Biochemist: One arginine on a target helix faces two aspartates of our nanobody. The target is an IrrE N-terminal-like domain-containing protein from Planococcaceae, possibly just one domain of it.

The target sequence is MTRTYNNIEEYITQFLSRLGIYYPHQLNAEDIASRLGLGIYYLPFESMFIDGNFFIDIRKNDAEQWEDFGHELCHALWHAGDQAIIPISMRDYQEWKADNFAQHLCIPTFMLDRLEMPNTDKRAIWLIVETFGVTWEFAEKRLRQYMQNLMYR

The starting nanobody, numbered sequentially along its chain, is QVQLQESGGGLVQAGGSLRLSCAVSGSLFSLSFLDWYRQAPGKQRELVASLLGARITIYADSVKGRFTITRDNAKNTVYLQMNSLKPEDTAVYYCHADDYGDFFSDDPEEYWGQGTQVTVSS

How do they meet?

Structural biologist: That arginine, R18, forms salt bridges with the binder's D35 and D98. The binder's F33 lies across the same helix, CDR2 covers a leucine-rich patch, and CDR3 reaches the target's N7 and several aromatic residues. Every structure and outcome here is computed rather than measured. Each mutant is compared with the parent, the best design so far.

Biochemist: Does D106T, in CDR3, gain or lose affinity?

Structural biologist: Neither, by the prediction, so the parent stays. The aspartate only grazes the target's N7, while the threonine makes a backbone hydrogen bond to it. That extra bond brings no evident benefit.

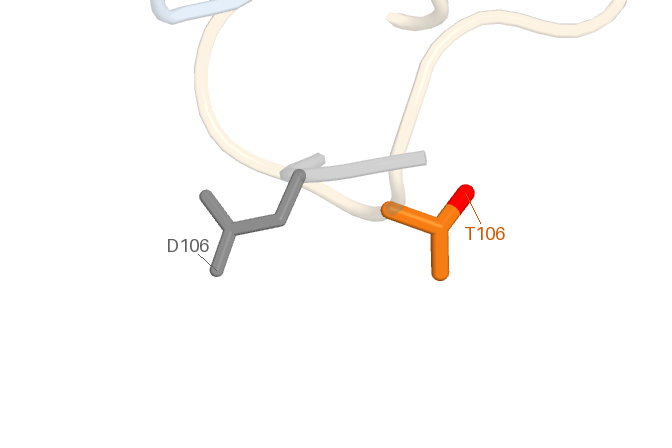
D106T with the old binder laid onto the new pose, old side chain gray and new orange; target residues, blue in these close-ups, are too distant to draw. Each close-up shows one of several predicted models, with close polar atoms joined by dashes; the discussion ignores those that don't recur across predictions.

Biochemist: Is S105G, next door, an upgrade or a downgrade?

Structural biologist: A predicted upgrade, and the new parent. The serine already has a backbone hydrogen bond to the target's N7, and glycine bonds to it main chain to main chain. The binder's D106 now meets the target's N6, and its D107 also bonds to N7. Glycine's flexibility may let the loop settle closer.

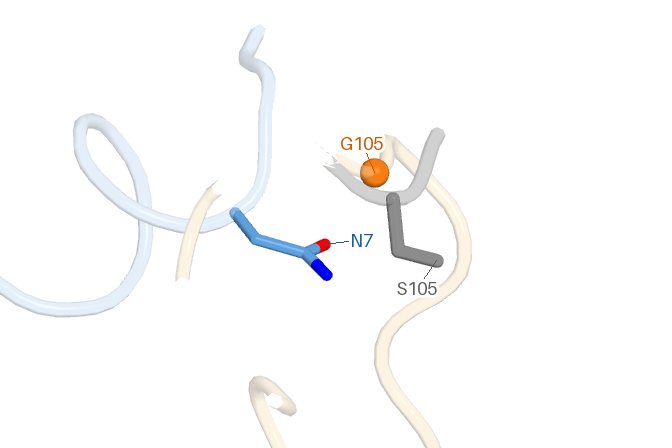
S105G beside the target's N7.

Biochemist: What happens to affinity with G105Y?

Structural biologist: Modelled affinity falls, so glycine stays. Tyrosine finds no lasting partner, and the target's N6 and N7 lose their contacts with binder positions 105 to 107. The ring probably disturbs the loop's path.

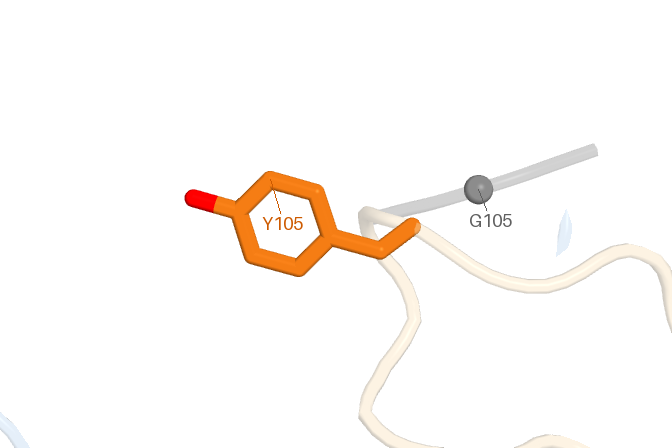
G105Y with the old binder laid onto the new pose and no target residue near enough to draw.

Biochemist: Suppose I claim that D102P, also in CDR3, binds about as well as the parent. True or false?

Structural biologist: False; it is predicted to bind far worse and is dropped. The aspartate's hydrogen bond to the target's Y93 disappears, with nothing in its place, and the binder's F103 leaves the target's F101. Even CDR2 loses contacts, so proline's restricted backbone may shift the whole fit.

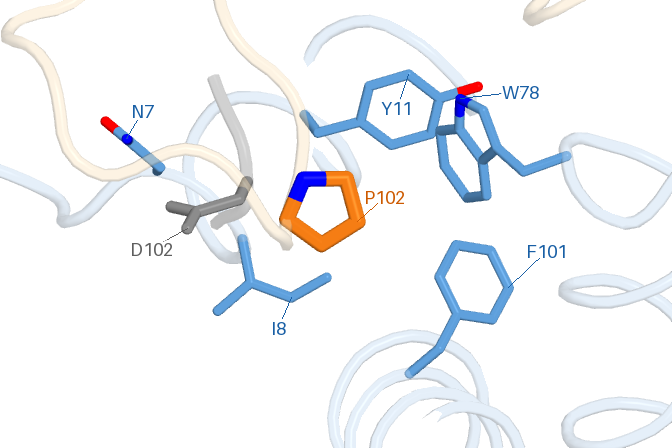
D102P with the old binder laid onto the new pose, near the target's N7, I8, Y11, W78 and F101.

Biochemist: What does G53S, in CDR2, do to complex formation?

Structural biologist: It is predicted to favor it, and becomes the parent. Glycine hardly reaches the target's L77, whereas serine rests against it, perhaps filling a small gap. The binder's P108 also picks up the target's E10. The gain comes even though the binder's S50 and I56 give up contacts.

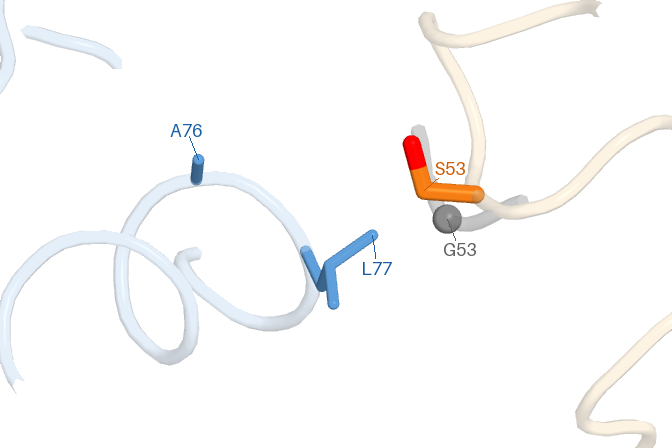
G53S beside the target's A76 and L77.

Biochemist: Your call on G105D: keep, cut or indifferent?

Structural biologist: Indifferent; computed binding is flat, and the parent stands. Aspartate loses glycine's bond to the target's N7, while the binder's L31 and I58 pick up the target's W78 and L36. Those may compensate, so that backbone bond is apparently not indispensable.

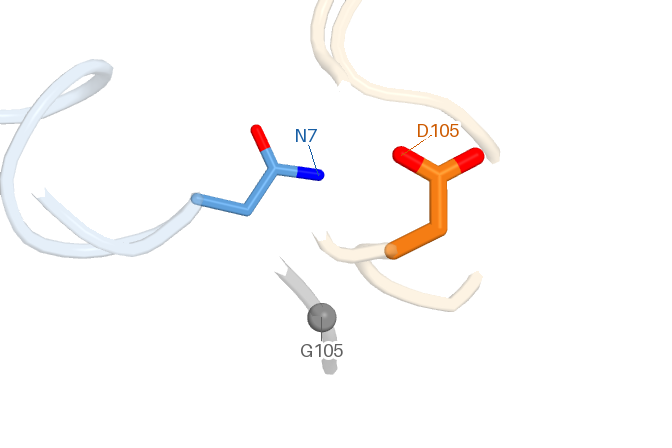
G105D near the target's N7.

Biochemist: Does the CDR3 mutation F104V lose or gain affinity?

Structural biologist: No real change is predicted, so it isn't adopted. Phenylalanine touches the target's Y93 and W96 and makes a backbone bond to N7. Valine retains only W96, which suggests that a modest hydrophobic side chain is enough here.

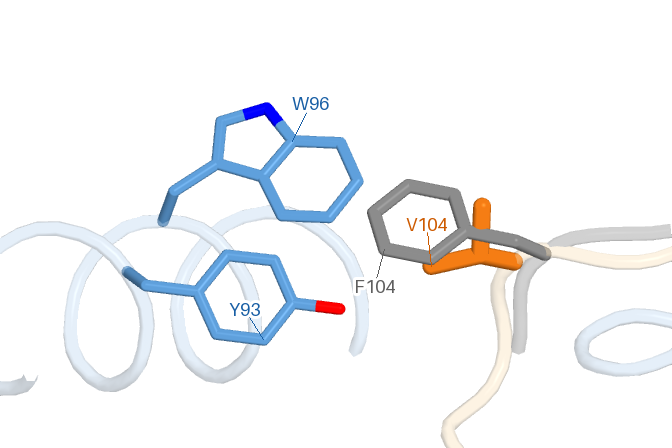
F104V with the target's Y93 and W96.

Biochemist: And F103L/F104M together, upgrade or downgrade?

Structural biologist: An upgrade in the predictions, and both are carried forward. Leucine keeps phenylalanine's contacts with the target's I8, Y11, W78 and F101, gives up K97, and adds a main-chain hydrogen bond with I8. The binder's D102 now bonds to K97. Methionine, like valine, keeps only W96. A smaller residue at 103 may let the backbone approach, but neither mutation is tested alone.

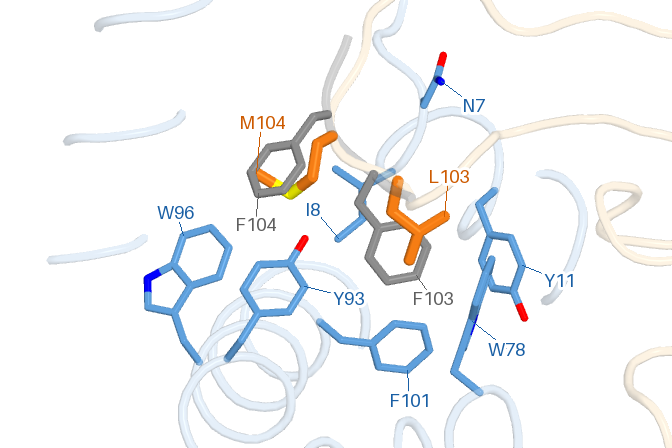
F103L/F104M among the target's N7, I8, Y11, W78, Y93, W96 and F101.

Biochemist: How does affinity respond to D102N?

Structural biologist: It is expected to hold steady, leaving the parent in place. Asparagine loses the backbone bond to the target's K97 and only skims that area, but the binder's L103 reaches K97 and its M104 bonds to N7. The charge seems dispensable, so proline's trouble is more likely conformational.

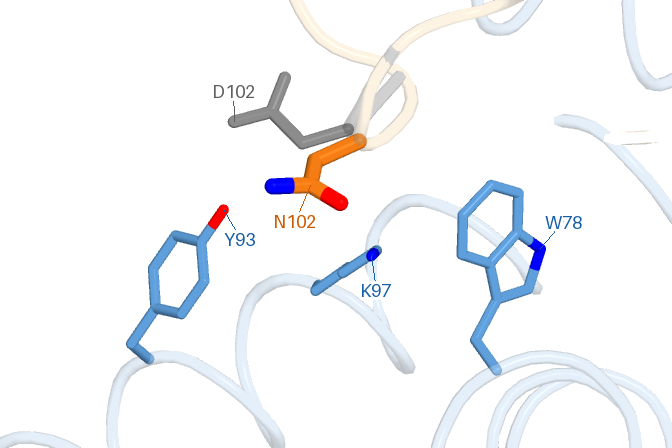
D102N near the target's W78, Y93 and K97.

Biochemist: L103Y/G105S binds about as well as the parent: true or false?

Structural biologist: False; modelled binding is worse, and we keep neither. Tyrosine still touches the target's I8 and W78 and adds K97, but loses Y11, F101 and the main-chain bond with I8. Serine loses the bond to N7. Both undo features of earlier gains, so I can't divide the blame.

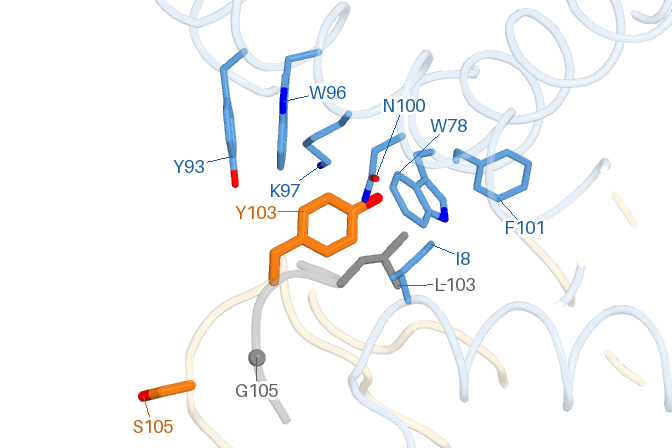
L103Y/G105S with the target's I8, W78, Y93, W96, K97, N100 and F101.

Biochemist: What is the outlook for the complex with L52I/G101F, in CDR2 and CDR3?

Structural biologist: Its formation is predicted to be disfavored, so the parent stays. Isoleucine meets the target's F15 and R18 just as leucine does, and phenylalanine, like the glycine, merely brushes N7. The binder's L47 and I58 lose R18, and its Y100 trades Q14 for N7. Either mutation could cause that shift.

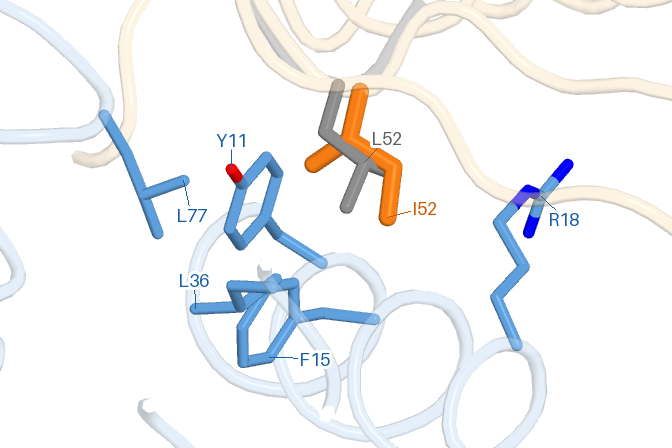
L52I with the target's Y11, F15, R18, L36 and L77.

Biochemist: Keep, cut or indifferent on F33W/R55S, in CDR1 and CDR2?

Structural biologist: Cut; predicted binding worsens sharply. Tryptophan covers the same target residues as phenylalanine, Y11, Q14, F15 and R18, while serine loses arginine's faint touch on A80. The binder's S32 leaves Y11, and its Y37 gains a hydrogen bond to R18. The larger ring might crowd the helix, but these contacts don't explain so large a drop.

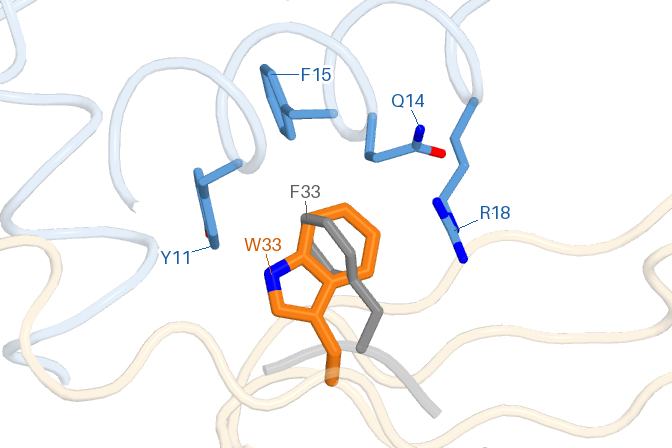
F33W against the target's Y11, Q14, F15 and R18.

Biochemist: Is affinity gained or lost with R55F alone?

Structural biologist: Neither, as modelled, and the parent is unchanged. Both side chains just skim the target's A80, and the binder's P108 adds a contact with the target's R3. Position 55 looks peripheral, with no need for a positive charge.

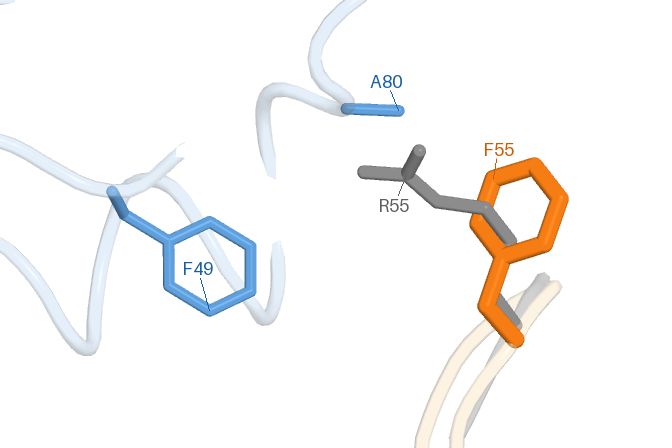
R55F near the target's F49 and A80.

Biochemist: Would I58T, in CDR2, be an upgrade or a downgrade?

Structural biologist: A large predicted downgrade, so isoleucine stays. It nestles against the target's R18 and L19, which threonine scarcely reaches. The binder's framework residue L47 also loses R18, and new contacts from its L31 don't make up the difference. An arginine's stem is hydrophobic, and a shorter, polar residue probably covers it and the leucine poorly.

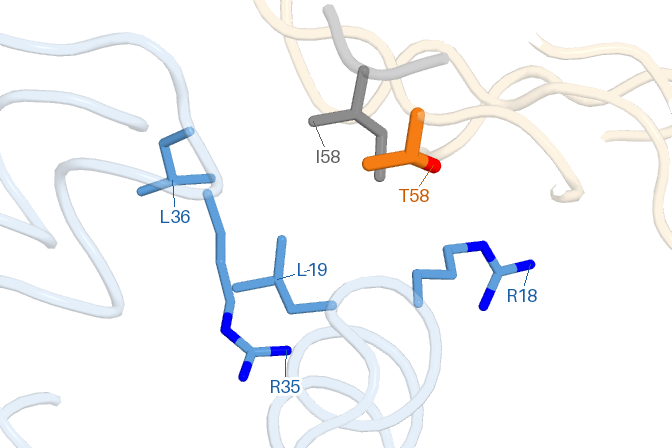
I58T with the target's R18, L19, R35 and L36.

Biochemist: Where does affinity go with G105H?

Structural biologist: Down, in the prediction, so we retain glycine. Histidine gives up the bond to the target's N7 for a glancing contact with Y93, and the binder's D102 and L103 lose the target's K97 and F101. As with tyrosine, a ring seems to unsettle the loop.

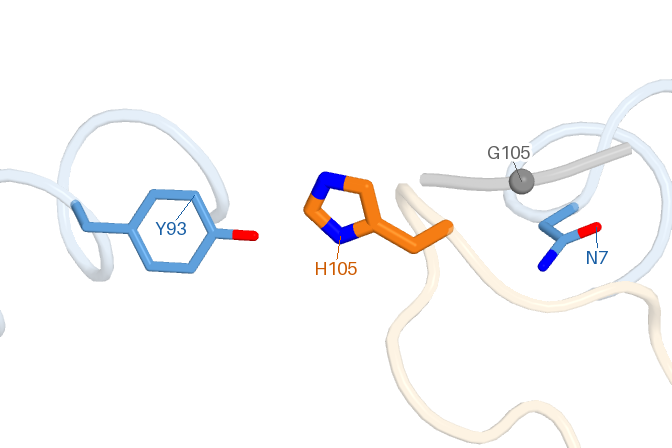
G105H near the target's N7 and Y93.

Biochemist: True or false: Y100K, in CDR3, and the parent bind about equally?

Structural biologist: False; the mutant is expected to bind far worse and is set aside. Lysine keeps the backbone bond to the target's N7 and contacts with E10 and Y11, but loses Q14. The binder's D102, L103 and D106 shed contacts too. Despite the nearby glutamate, a flat ring seems to brace the loop better than a flexible positive side chain.

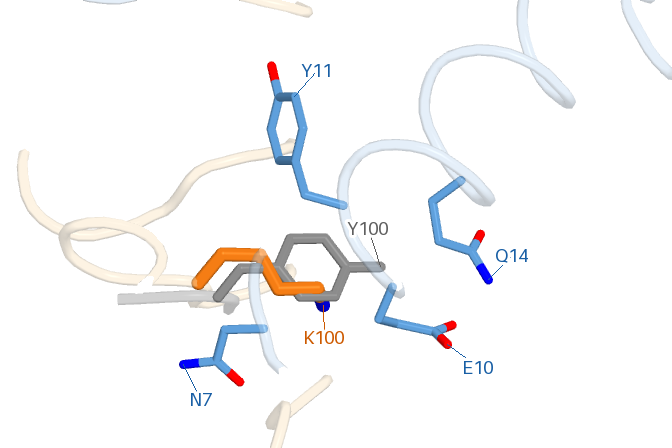
Y100K with the target's N7, E10, Y11 and Q14.

Biochemist: What do you predict for complex formation with S50N, in CDR2?

Structural biologist: It is predicted to be strongly disfavored, so serine remains. Both residues only graze the target's R18, yet with asparagine the binder's I58 loses R18 and its Y100 loses Q14. Extra bulk may displace neighbors, though the contacts leave the size of the loss unexplained.

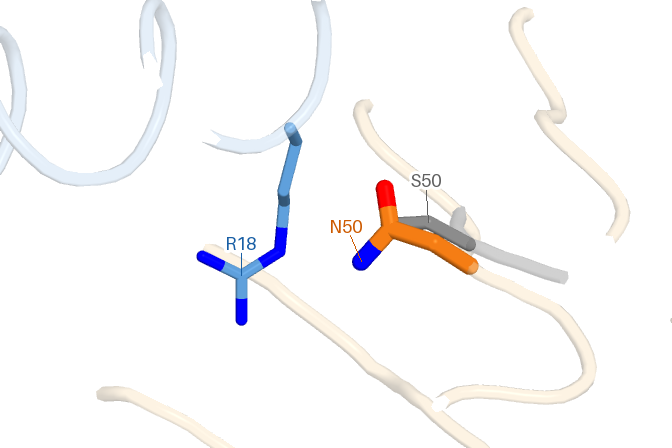
S50N beside the target's R18.

Biochemist: Which design comes out best overall?

Structural biologist: The one carrying G53S/F103L/F104M/S105G. It is predicted to bind far better than the start, with a confidently modelled interface.

Its sequence is QVQLQESGGGLVQAGGSLRLSCAVSGSLFSLSFLDWYRQAPGKQRELVASLLSARITIYADSVKGRFTITRDNAKNTVYLQMNSLKPEDTAVYYCHADDYGDLMGDDPEEYWGQGTQVTVSS

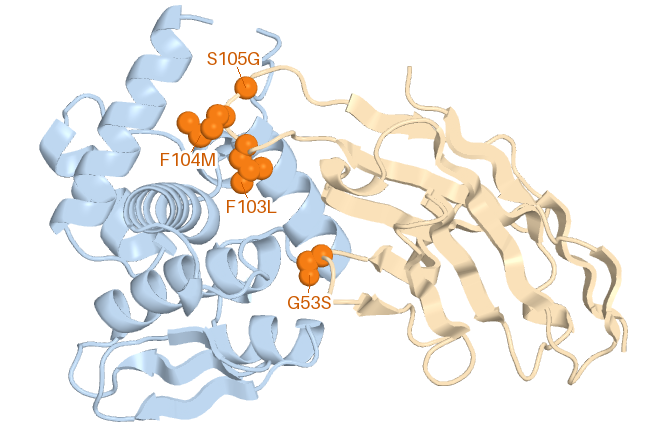
The whole final complex, target pale blue and binder pale orange, with side chains that differ from the start as orange spheres.

Biochemist: So what does this target want from a binder?

Structural biologist: The predictions favor enclosing the target's R18 with the binder's acidic D35 and D98, which are never varied, and hydrophobic F33, L52 and I58. They favor small serines at binder positions 50 and 53, the latter against the target's L77, and an aromatic Y100 along that first helix. In CDR3, the preferred pairing puts leucine at 103 among the target's I8, Y11, W78 and F101, and methionine at 104 on W96. Glycine at 105 appears to help the backbone bond to the target's N7, though aspartate is tolerated.

Binder positions 55, 104 and 106 show some latitude. The predictions argue against asparagine at 50, threonine at 58, lysine at 100, proline at 102 and bulky rings at 105.